# Side-chain requirements of a minibinder against a LytTR family regulator

The target, a LytTR family transcriptional regulator from Eubacteriales or possibly one domain of it, has the sequence: MKFKISVSDEKYSELEAFLKDHGIEISEEAEYEITERKGSSEFLSVRNEKKERISLSTAEIVFIEAFGKDIEIHTMQDTFYSSDRMYQIEALLDTKEFIRISKSVIISRGHVKKIRPTLSMKFVLTLTNGVQVDVTRSYYAEFKKFYNI

The starting design, a minibinder of 94 residues, has the sequence: MKKISKEMIEKVIRAGKGAARRMVRRIEEDDPNFEKSEEKGYSYKVYREEKDGETRFIVIVNVERVIKSGGKYKKLNYKFTFLVDSKINIYQLN

In silico complex, binder last:
């Protein structure tokens, strides 16, 4: 039985050695994969416009934005609200699927339709729901690395 | 002309409000002396247009805001114009 290892560099060597010591084959082509359990959530507790609490699947999120203390969570069809701070919401999200692109915006990796560079080391993104958001100068390098551009 | 539902008009207005808020946020984030701000109100004008069997909306959003910049409070009014199609895609006109 073969396993692919998809863990942090810090843990890779120890896990690799353990599996090899027990006669377990490691392959990038393996059907089974070992990953680290993360502290991220598959759901966020949010509120709708009627202030009812909703358990929203993070898979539905296109982007999250702040207007001062007001947090809006946008899906393809609806907008939800949170009283949490951006850093608290960010801490609950899978960092492989979401990236913060400014003080005010977190986006979903799979919901970026167009990426347009500007002259000031910024990007303008068009999301799959048609909304445009900015990758600001402080987040430029991290964004480039995230999308390998 | 086809009837336009109340729900559609509400979605169009929400889209226009969101776009206007993002424009204001961009302006404020680009101001090196910016300290804080407060939304004071919004008003909207929505015009329906028909072209080639497709309904679109022109949405004018007026944003009333108080800002603190460079240690001073200012009352500001912004006016933005957007085109919103039937799928709620937004295009800025000015």
């Amino acid at each position: 039985m073969k396993f692919k290892i998809s863990v942090s560099d810090e843990k890779y060597s120890e896990l690799e050695a353990f599996l090899k010591d027990h006669g377990i084959e490691i392959s990038e082509e393996a059907e089974y994969e070992i990953t680290e359990r993360k502290g991220s959530s598959e759901f966020l507790s949010v509120r709708n416009e009627k202030k009812e609490r909703i358990s929203l699947s993070t898979a539905e999120i296109v982007f999250i934005e702040a207007f001062g203390k007001d947090i809006e969570i946008h899906t393809m069809q609806d907008t939800f609200y949170s009283s949490d701070r951006m850093y608290q919401i960010e801490a609950l999200l899978d960092t492989k699927e979401f990236i913060r692109i400014s003080k005010s915006v977190i986006i979903s990796r799979g919901h970026v339709k167009k990426i347009r560079p500007t002259l000031s080391m910024k990007f303008v993104l068009t999301l799959t729901n048609g909304v445009q958001v900015d990758v600001t100068r402080s987040y430029y390098a991290e964004f480039k690395k995230f999308y390998n551009i | 002309m086809k009837k336009i539902s109340k729900e559609m008009i509400e979605k169009v207005i929400r889209a226009g409000k969101g776009a206007a808020r993002r424009m204001v946020r961009r302006i404020e984030e680009d101001d090196p002396n910016f300290e804080k701000s407060e939304e004071k109100g919004y008003s909207y004008k929505v015009y329906r247009e028909e072209k080639d069997g497709e309904t679109r909306f022109i949405v004018i959003v007026n944003v009333e805001r108080v800002i603190k910049s460079g240690g001073k409070y200012k009352k500001l009014n912004y006016k933005f114009t957007f085109l919103v199609d039937s799928k709620i895609n937004i295009y800025q006109l000015n």

The site is a surface of strands and loops with many acidic side chains, which the starting binder meets through helix 1. Binder R14, R21, R22, R25 and R26 form salt bridges across target E49, E65, D70, E72 and D134, while target F67 and V131 offer nonpolar surface. Further along the helix, binder E29 and D30 reach target S104 and K122, respectively. None of these binders has been made or assayed, and all structures and binding effects are predictions.

## Strand 1 and the C-terminal part of helix 1

The first design makes the substitution K40->R in strand 1 of the binder, where the lysine has no lasting contact with the target. Predicted binding is essentially unchanged, and the starting design is kept. The arginine also stays clear of the target, so exchanging one positive side chain for another probably has little to act on.

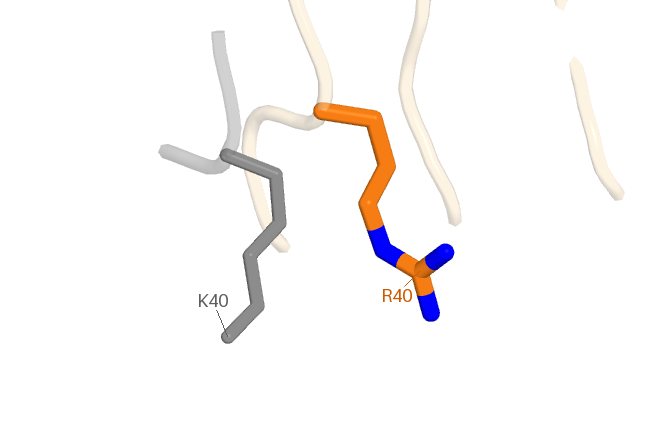
Binder substitution K40->R, with the old side chain in gray and the new one in orange; target residues, blue in the close-ups, are too distant to be drawn here. Dashes in these pictures mark polar contacts in a single prediction; the discussion ignores those that don't recur across predictions.

R25->N replaces a helix 1 arginine that forms a salt bridge with target E65, hydrogen-bonds to the backbone of A66 and rests against S104. This design ranks far lower than the start. It cannot be placed on the target with confidence, so its contacts are unknown. Asparagine is neutral and much shorter, and probably cannot reach an acid and the neighboring backbone together as arginine does.

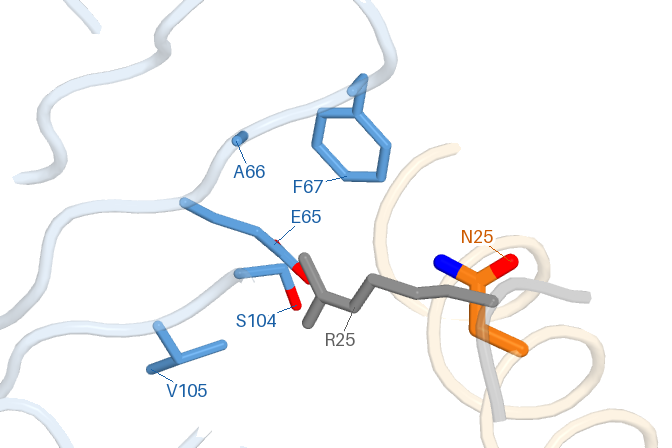
Binder substitution R25->N beside target E65, A66, F67, S104 and V105.

One turn along the helix, E29->D shortens a binder glutamate that hydrogen-bonds to target S104. The modelled interface improves, and this becomes the best design so far. D29 has no steady partner, but binder R22 and R25 now lie against target E65 as well as pairing with its charge. The shorter side chain may let the helix settle closer to that acid.

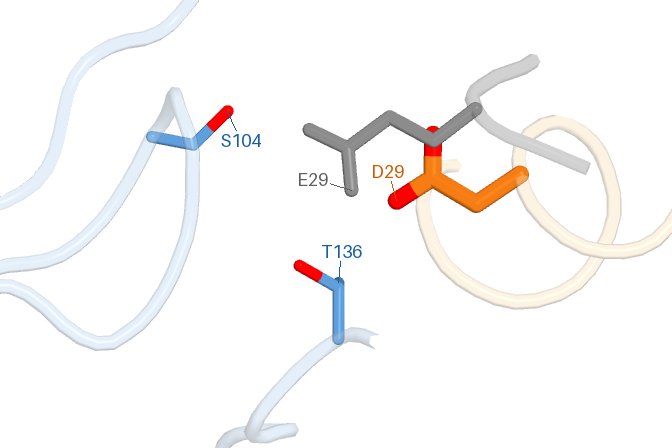
Binder substitution E29->D with target S104 and T136.

D29->S then exchanges that unengaged aspartate for a small neutral residue. The ranking hardly moves, and D29 stays. Serine only grazes target K122, which suggests that small size matters more at this position than negative charge.

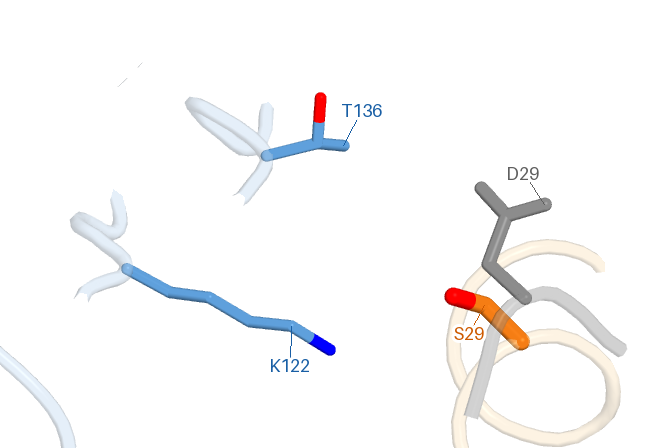
Binder substitution D29->S with target K122 and T136.

## Helix 1 arginines and the binder's strands

Earlier in helix 1, binder R14 lies against the target loop residue E49 and forms a salt bridge with it. R14->Y is predicted to diminish binding and is not retained. The tyrosine hydrogen-bonds to target E72 and Y81 instead, but these neutral interactions apparently do not repay the loss of the charge pair.

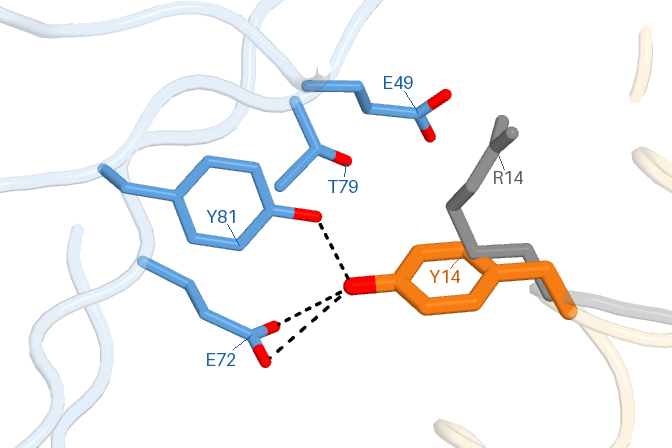
Binder substitution R14->Y among target E49, E72, T79 and Y81.

I90->N alters strand 4, where the binder isoleucine shares a backbone hydrogen bond with target N129 and leans on V131. The design ranks about level with the best so far, which keeps I90. Asparagine makes only glancing contact with target N129, G130 and V131. Since loosening this patch costs so little, it seems to contribute little in this pose.

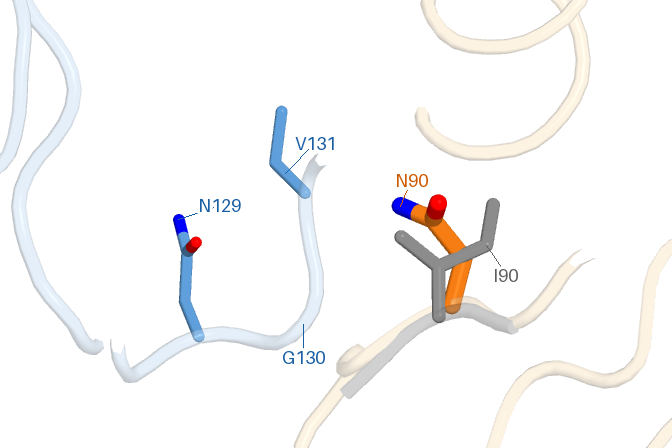
Binder substitution I90->N next to target N129, G130 and V131.

R25->I puts a branched hydrocarbon in place of the binder arginine that pairs with target E65, bonds to the A66 backbone and touches F67 and S104. Predicted binding falls steeply, and no reliable arrangement of the complex emerges. With both a polar and a nonpolar replacement faring badly, the likely requirement is arginine's combination of reach, charge and hydrogen-bond donors.

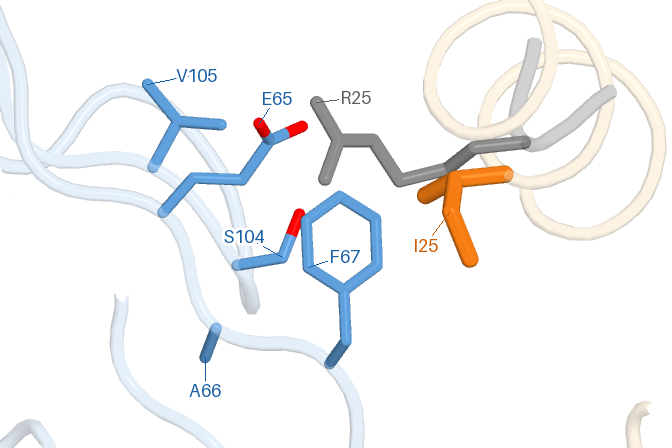
Binder substitution R25->I beside target E65, A66, F67, S104 and V105.

E39->Q removes a negative charge from strand 1, at a binder position with no persistent target contact. The substitution is predicted to boost binding and joins D29 in the best design so far. Q39 does not engage the target either. Elsewhere, binder R21 gains a salt bridge with target E65, binder R25 gains a hydrogen bond to target S104, and binder R26 approaches the like charge of target R116. A less negative binder may suit this acidic site, although no contact at position 39 explains the gain.

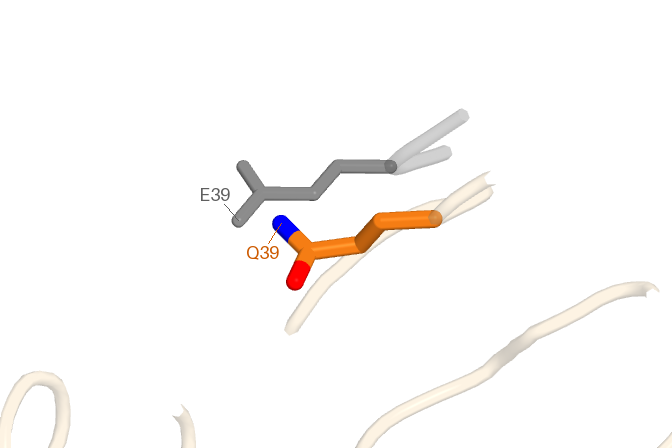
Binder substitution E39->Q, with no target residue near enough to be drawn.

## The surface around target E65

R21->Y replaces a helix 1 arginine that now bridges target E65 and E72 while lying against F67. The modelled interface deteriorates sharply. Tyrosine keeps the F67 contact but cannot form the salt bridges, and binder R22 and R26 lose their packing against target F63 and V124, respectively. Covering the aromatic ring seems insufficient without a positive charge for the acids beside it.

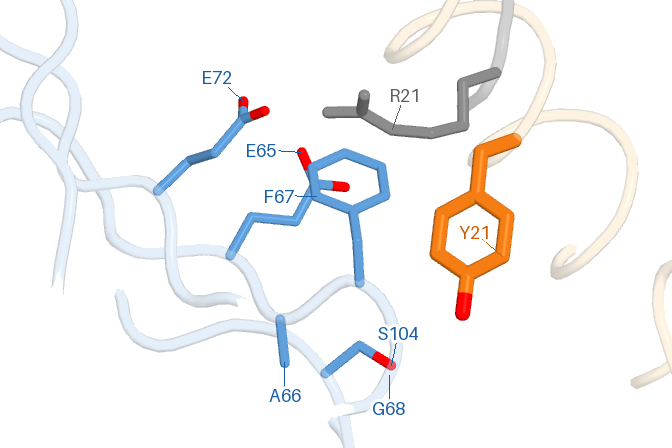
Binder substitution R21->Y with nearby target residues, including E65, F67 and E72.

The adjacent binder residue, R22, forms a salt bridge with target E65 and fits against F63 and V131. With R22->D, the design ranks far below the best so far, and its placement on the target is uncertain. Aspartate would probably repel E65, and it lacks the long stem that arginine lays along the nonpolar residues.

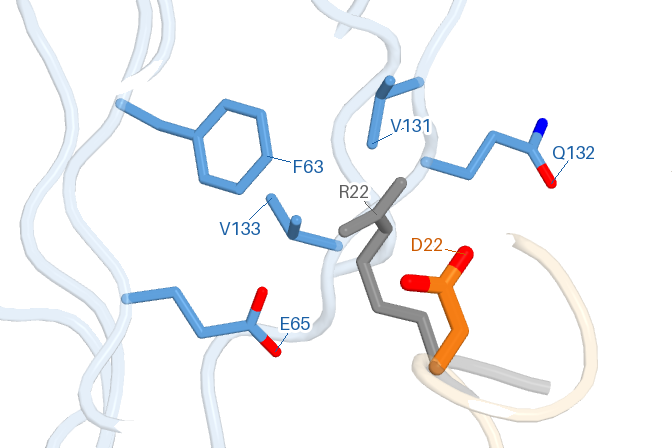
Binder substitution R22->D with target F63, E65, V131, Q132 and V133.

R22->E offers a longer acid in place of the same arginine, amid target F63, E65 and V131. This too is predicted to diminish binding greatly, again without a dependable pose, so R22 remains. The extra methylene rescues nothing, which points to charge reversal as the shared problem, though neither design shows how a neutral residue would fare.

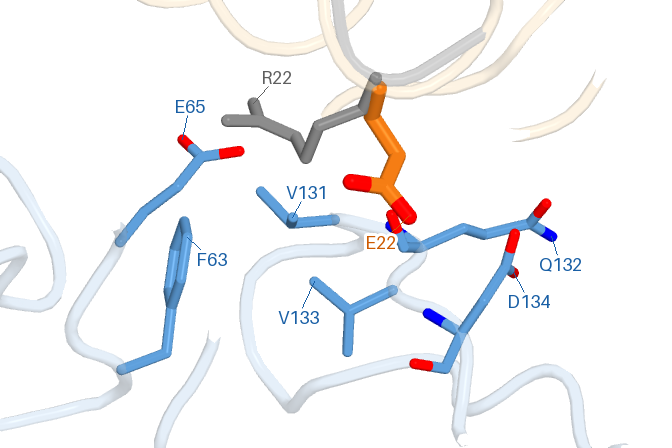
Binder substitution R22->E, overlaid on the earlier design's pose, with target residues including F63, E65, V131 and D134.

## The two ends of helix 1

Near the beginning of the helix, K11->P replaces a binder lysine that forms a salt bridge with the target loop residue D78. The design ranks much lower. Proline makes no stable target contact, binder R21 loses its bridge to target E65, and binder R26 parts from target V124. Besides removing the charge, proline may distort the helix, since it has no backbone amide hydrogen to donate.

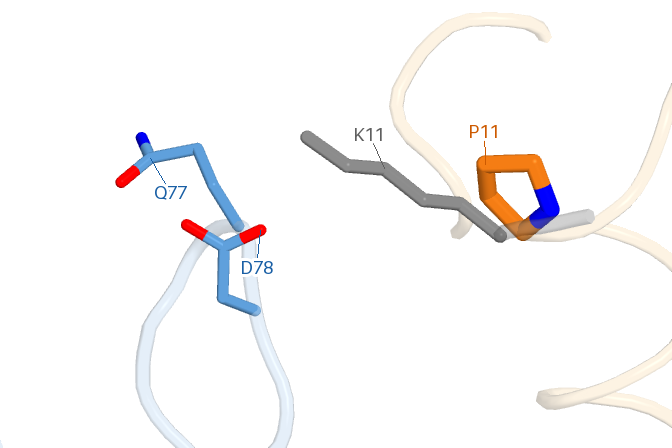
Binder substitution K11->P near target Q77 and D78.

K11->Y exchanges the same lysine, the partner of target D78, for an aromatic residue. The modelled interface again deteriorates severely, and K11 is kept. Tyrosine settles against target Q77, while binder R14 loses contact with target T79 and binder R21 loses its bridge to target E65. Tyrosine fits a helix far more readily than proline, so the missing D78 salt bridge is the simplest explanation for both results.

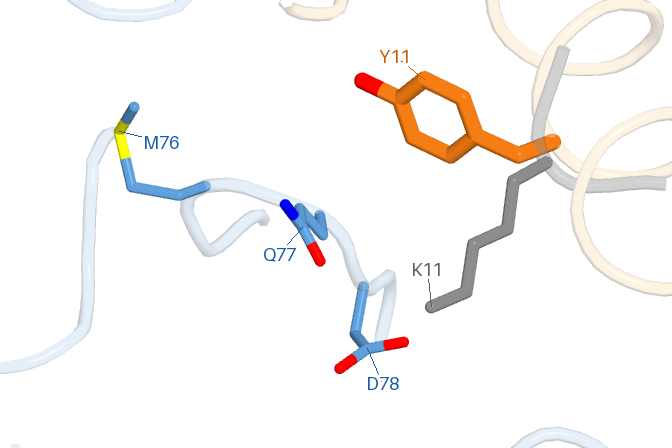
Binder substitution K11->Y near target M76, Q77 and D78.

Toward the other end, binder R26 forms a salt bridge with target D134, hydrogen-bonds to Q132 and touches V124, close to the target's positive R116. R26->N brings a large drop in predicted binding and leaves the complex without a trustworthy model. Any relief from repulsion by R116 is presumably outweighed by losing the charge and length that engage D134.

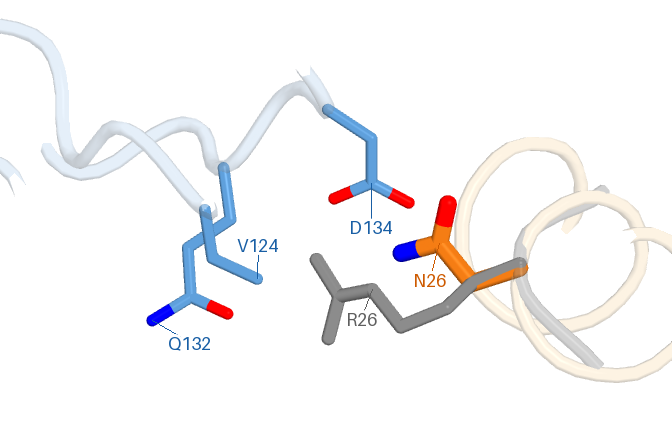
Binder substitution R26->N, overlaid on the earlier design's pose, with target V124, Q132 and D134.

D29->Y introduces a ring where the binder aspartate only skims target K122 and T136. The design ranks far lower, with no well-defined position on the target, and is set aside. Aspartate outranks glutamate here and serine does about as well as aspartate, so the likely explanation is that a large side chain keeps the helix from seating.

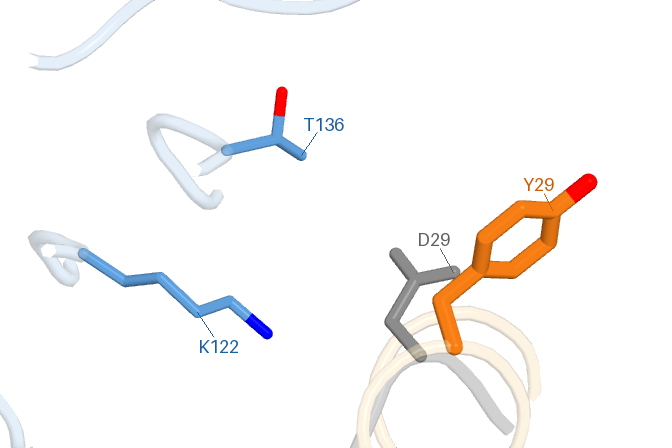
Binder substitution D29->Y, overlaid on the earlier design's pose, with target K122 and T136.

## Strand 4 and the contact with target D134

In strand 4, I88->R replaces a binder isoleucine in faint contact with target M76, Q77 and N129. The modelled interface improves greatly, and the substitution is carried forward. R88 itself only brushes M76 and Q77, but binder N89 gains a hydrogen bond to target Q77. Binder R25 bonds to the target A66 backbone and trades its hydrogen bond with S104 for packing. Binder E10 no longer sits near the like charge of target E49, although binder R14 loses contact with target T79. The benefit appears indirect, perhaps arising from an adjusted pose and added positive charge.

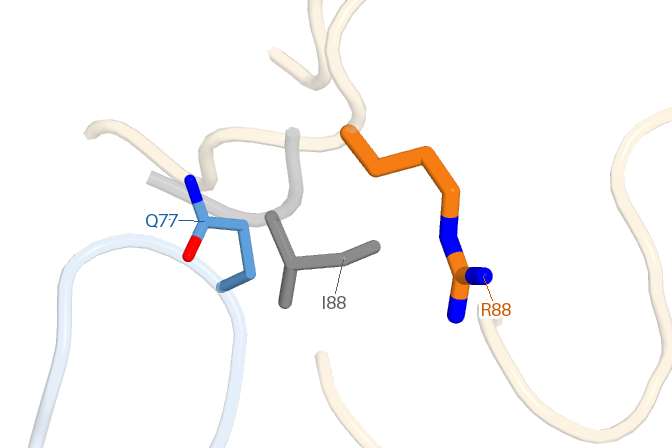
Binder substitution I88->R near target Q77, with the previous binder overlaid on the new pose.

R26->Y changes the helix 1 arginine that, in this background, lies against target D134 and pairs with its charge. Predicted binding is greatly diminished, and R26 stays. Tyrosine hydrogen-bonds to the D134 backbone and contacts target D134 and T136, while binder R22 and Y91 lose their packing against target V131 and N129, respectively. As neither asparagine nor the larger tyrosine can stand in for arginine, the salt bridge is probably what matters.

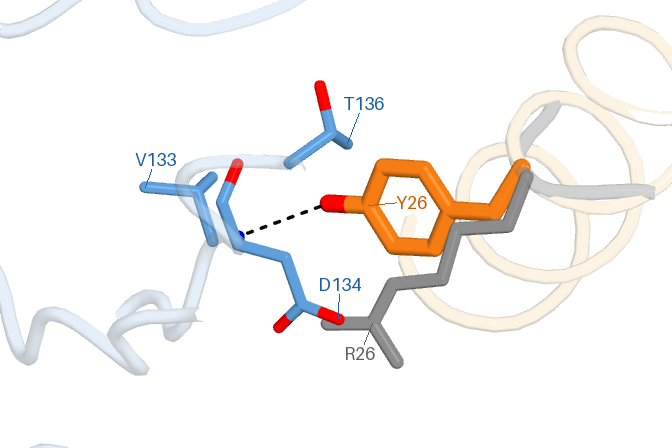
Binder substitution R26->Y with target V133, D134 and T136, the previous binder overlaid on the new pose.

## The interface as a whole

The best design overall carries E29->D, E39->Q and I88->R, ranks far higher than the start, and has a confidently predicted interface. Its sequence is: MKKISKEMIEKVIRAGKGAARRMVRRIEDDDPNFEKSEQKGYSYKVYREEKDGETRFIVIVNVERVIKSGGKYKKLNYKFTFLVDSKRNIYQLN

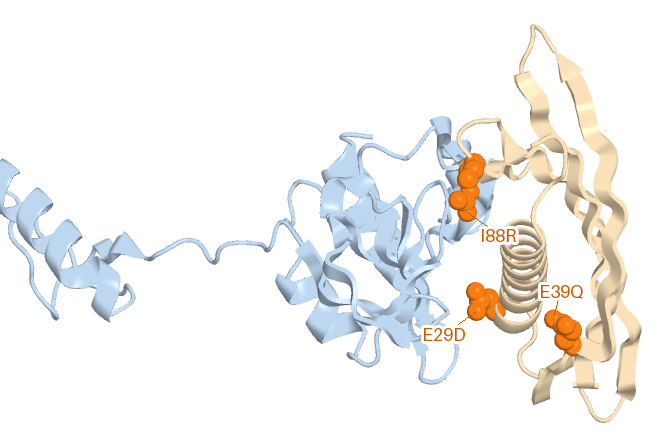
The final complex, with the target in pale blue, the binder in pale orange and the side chains that differ from the start as orange spheres.

The predictions favor a helix that presents long, positive side chains to the target's acids. At its center, binder R22 and R25 pair with target E65, flanked by binder R21 at target E72 and binder R26 at target D134. Arginine seems well suited because it can also lie along target F63, F67 and V131 or bond to the A66 backbone. Binder K11 and R14 extend the pattern to target D78 and E49. Binder D30 pairs with target K122, though no design tests its importance.

Around this core, the predictions favor a short side chain at binder position 29, glutamine over glutamate at 39, and arginine over isoleucine at 88, although none has a firm target contact. Strand 4 supplies a second contact surface, where binder I90 and Q92 share backbone hydrogen bonds with target M76 and N129 in the final model, and binder N89 and Y91 rest against target M76. Its side-chain preferences are less well explored.

The changes to avoid, on these predictions, are an acid at binder position 22, a bulky ring at 29, and neutral replacements for the helix's salt-bridging lysine and arginines, even when the new side chain finds hydrogen bonds or packing of its own.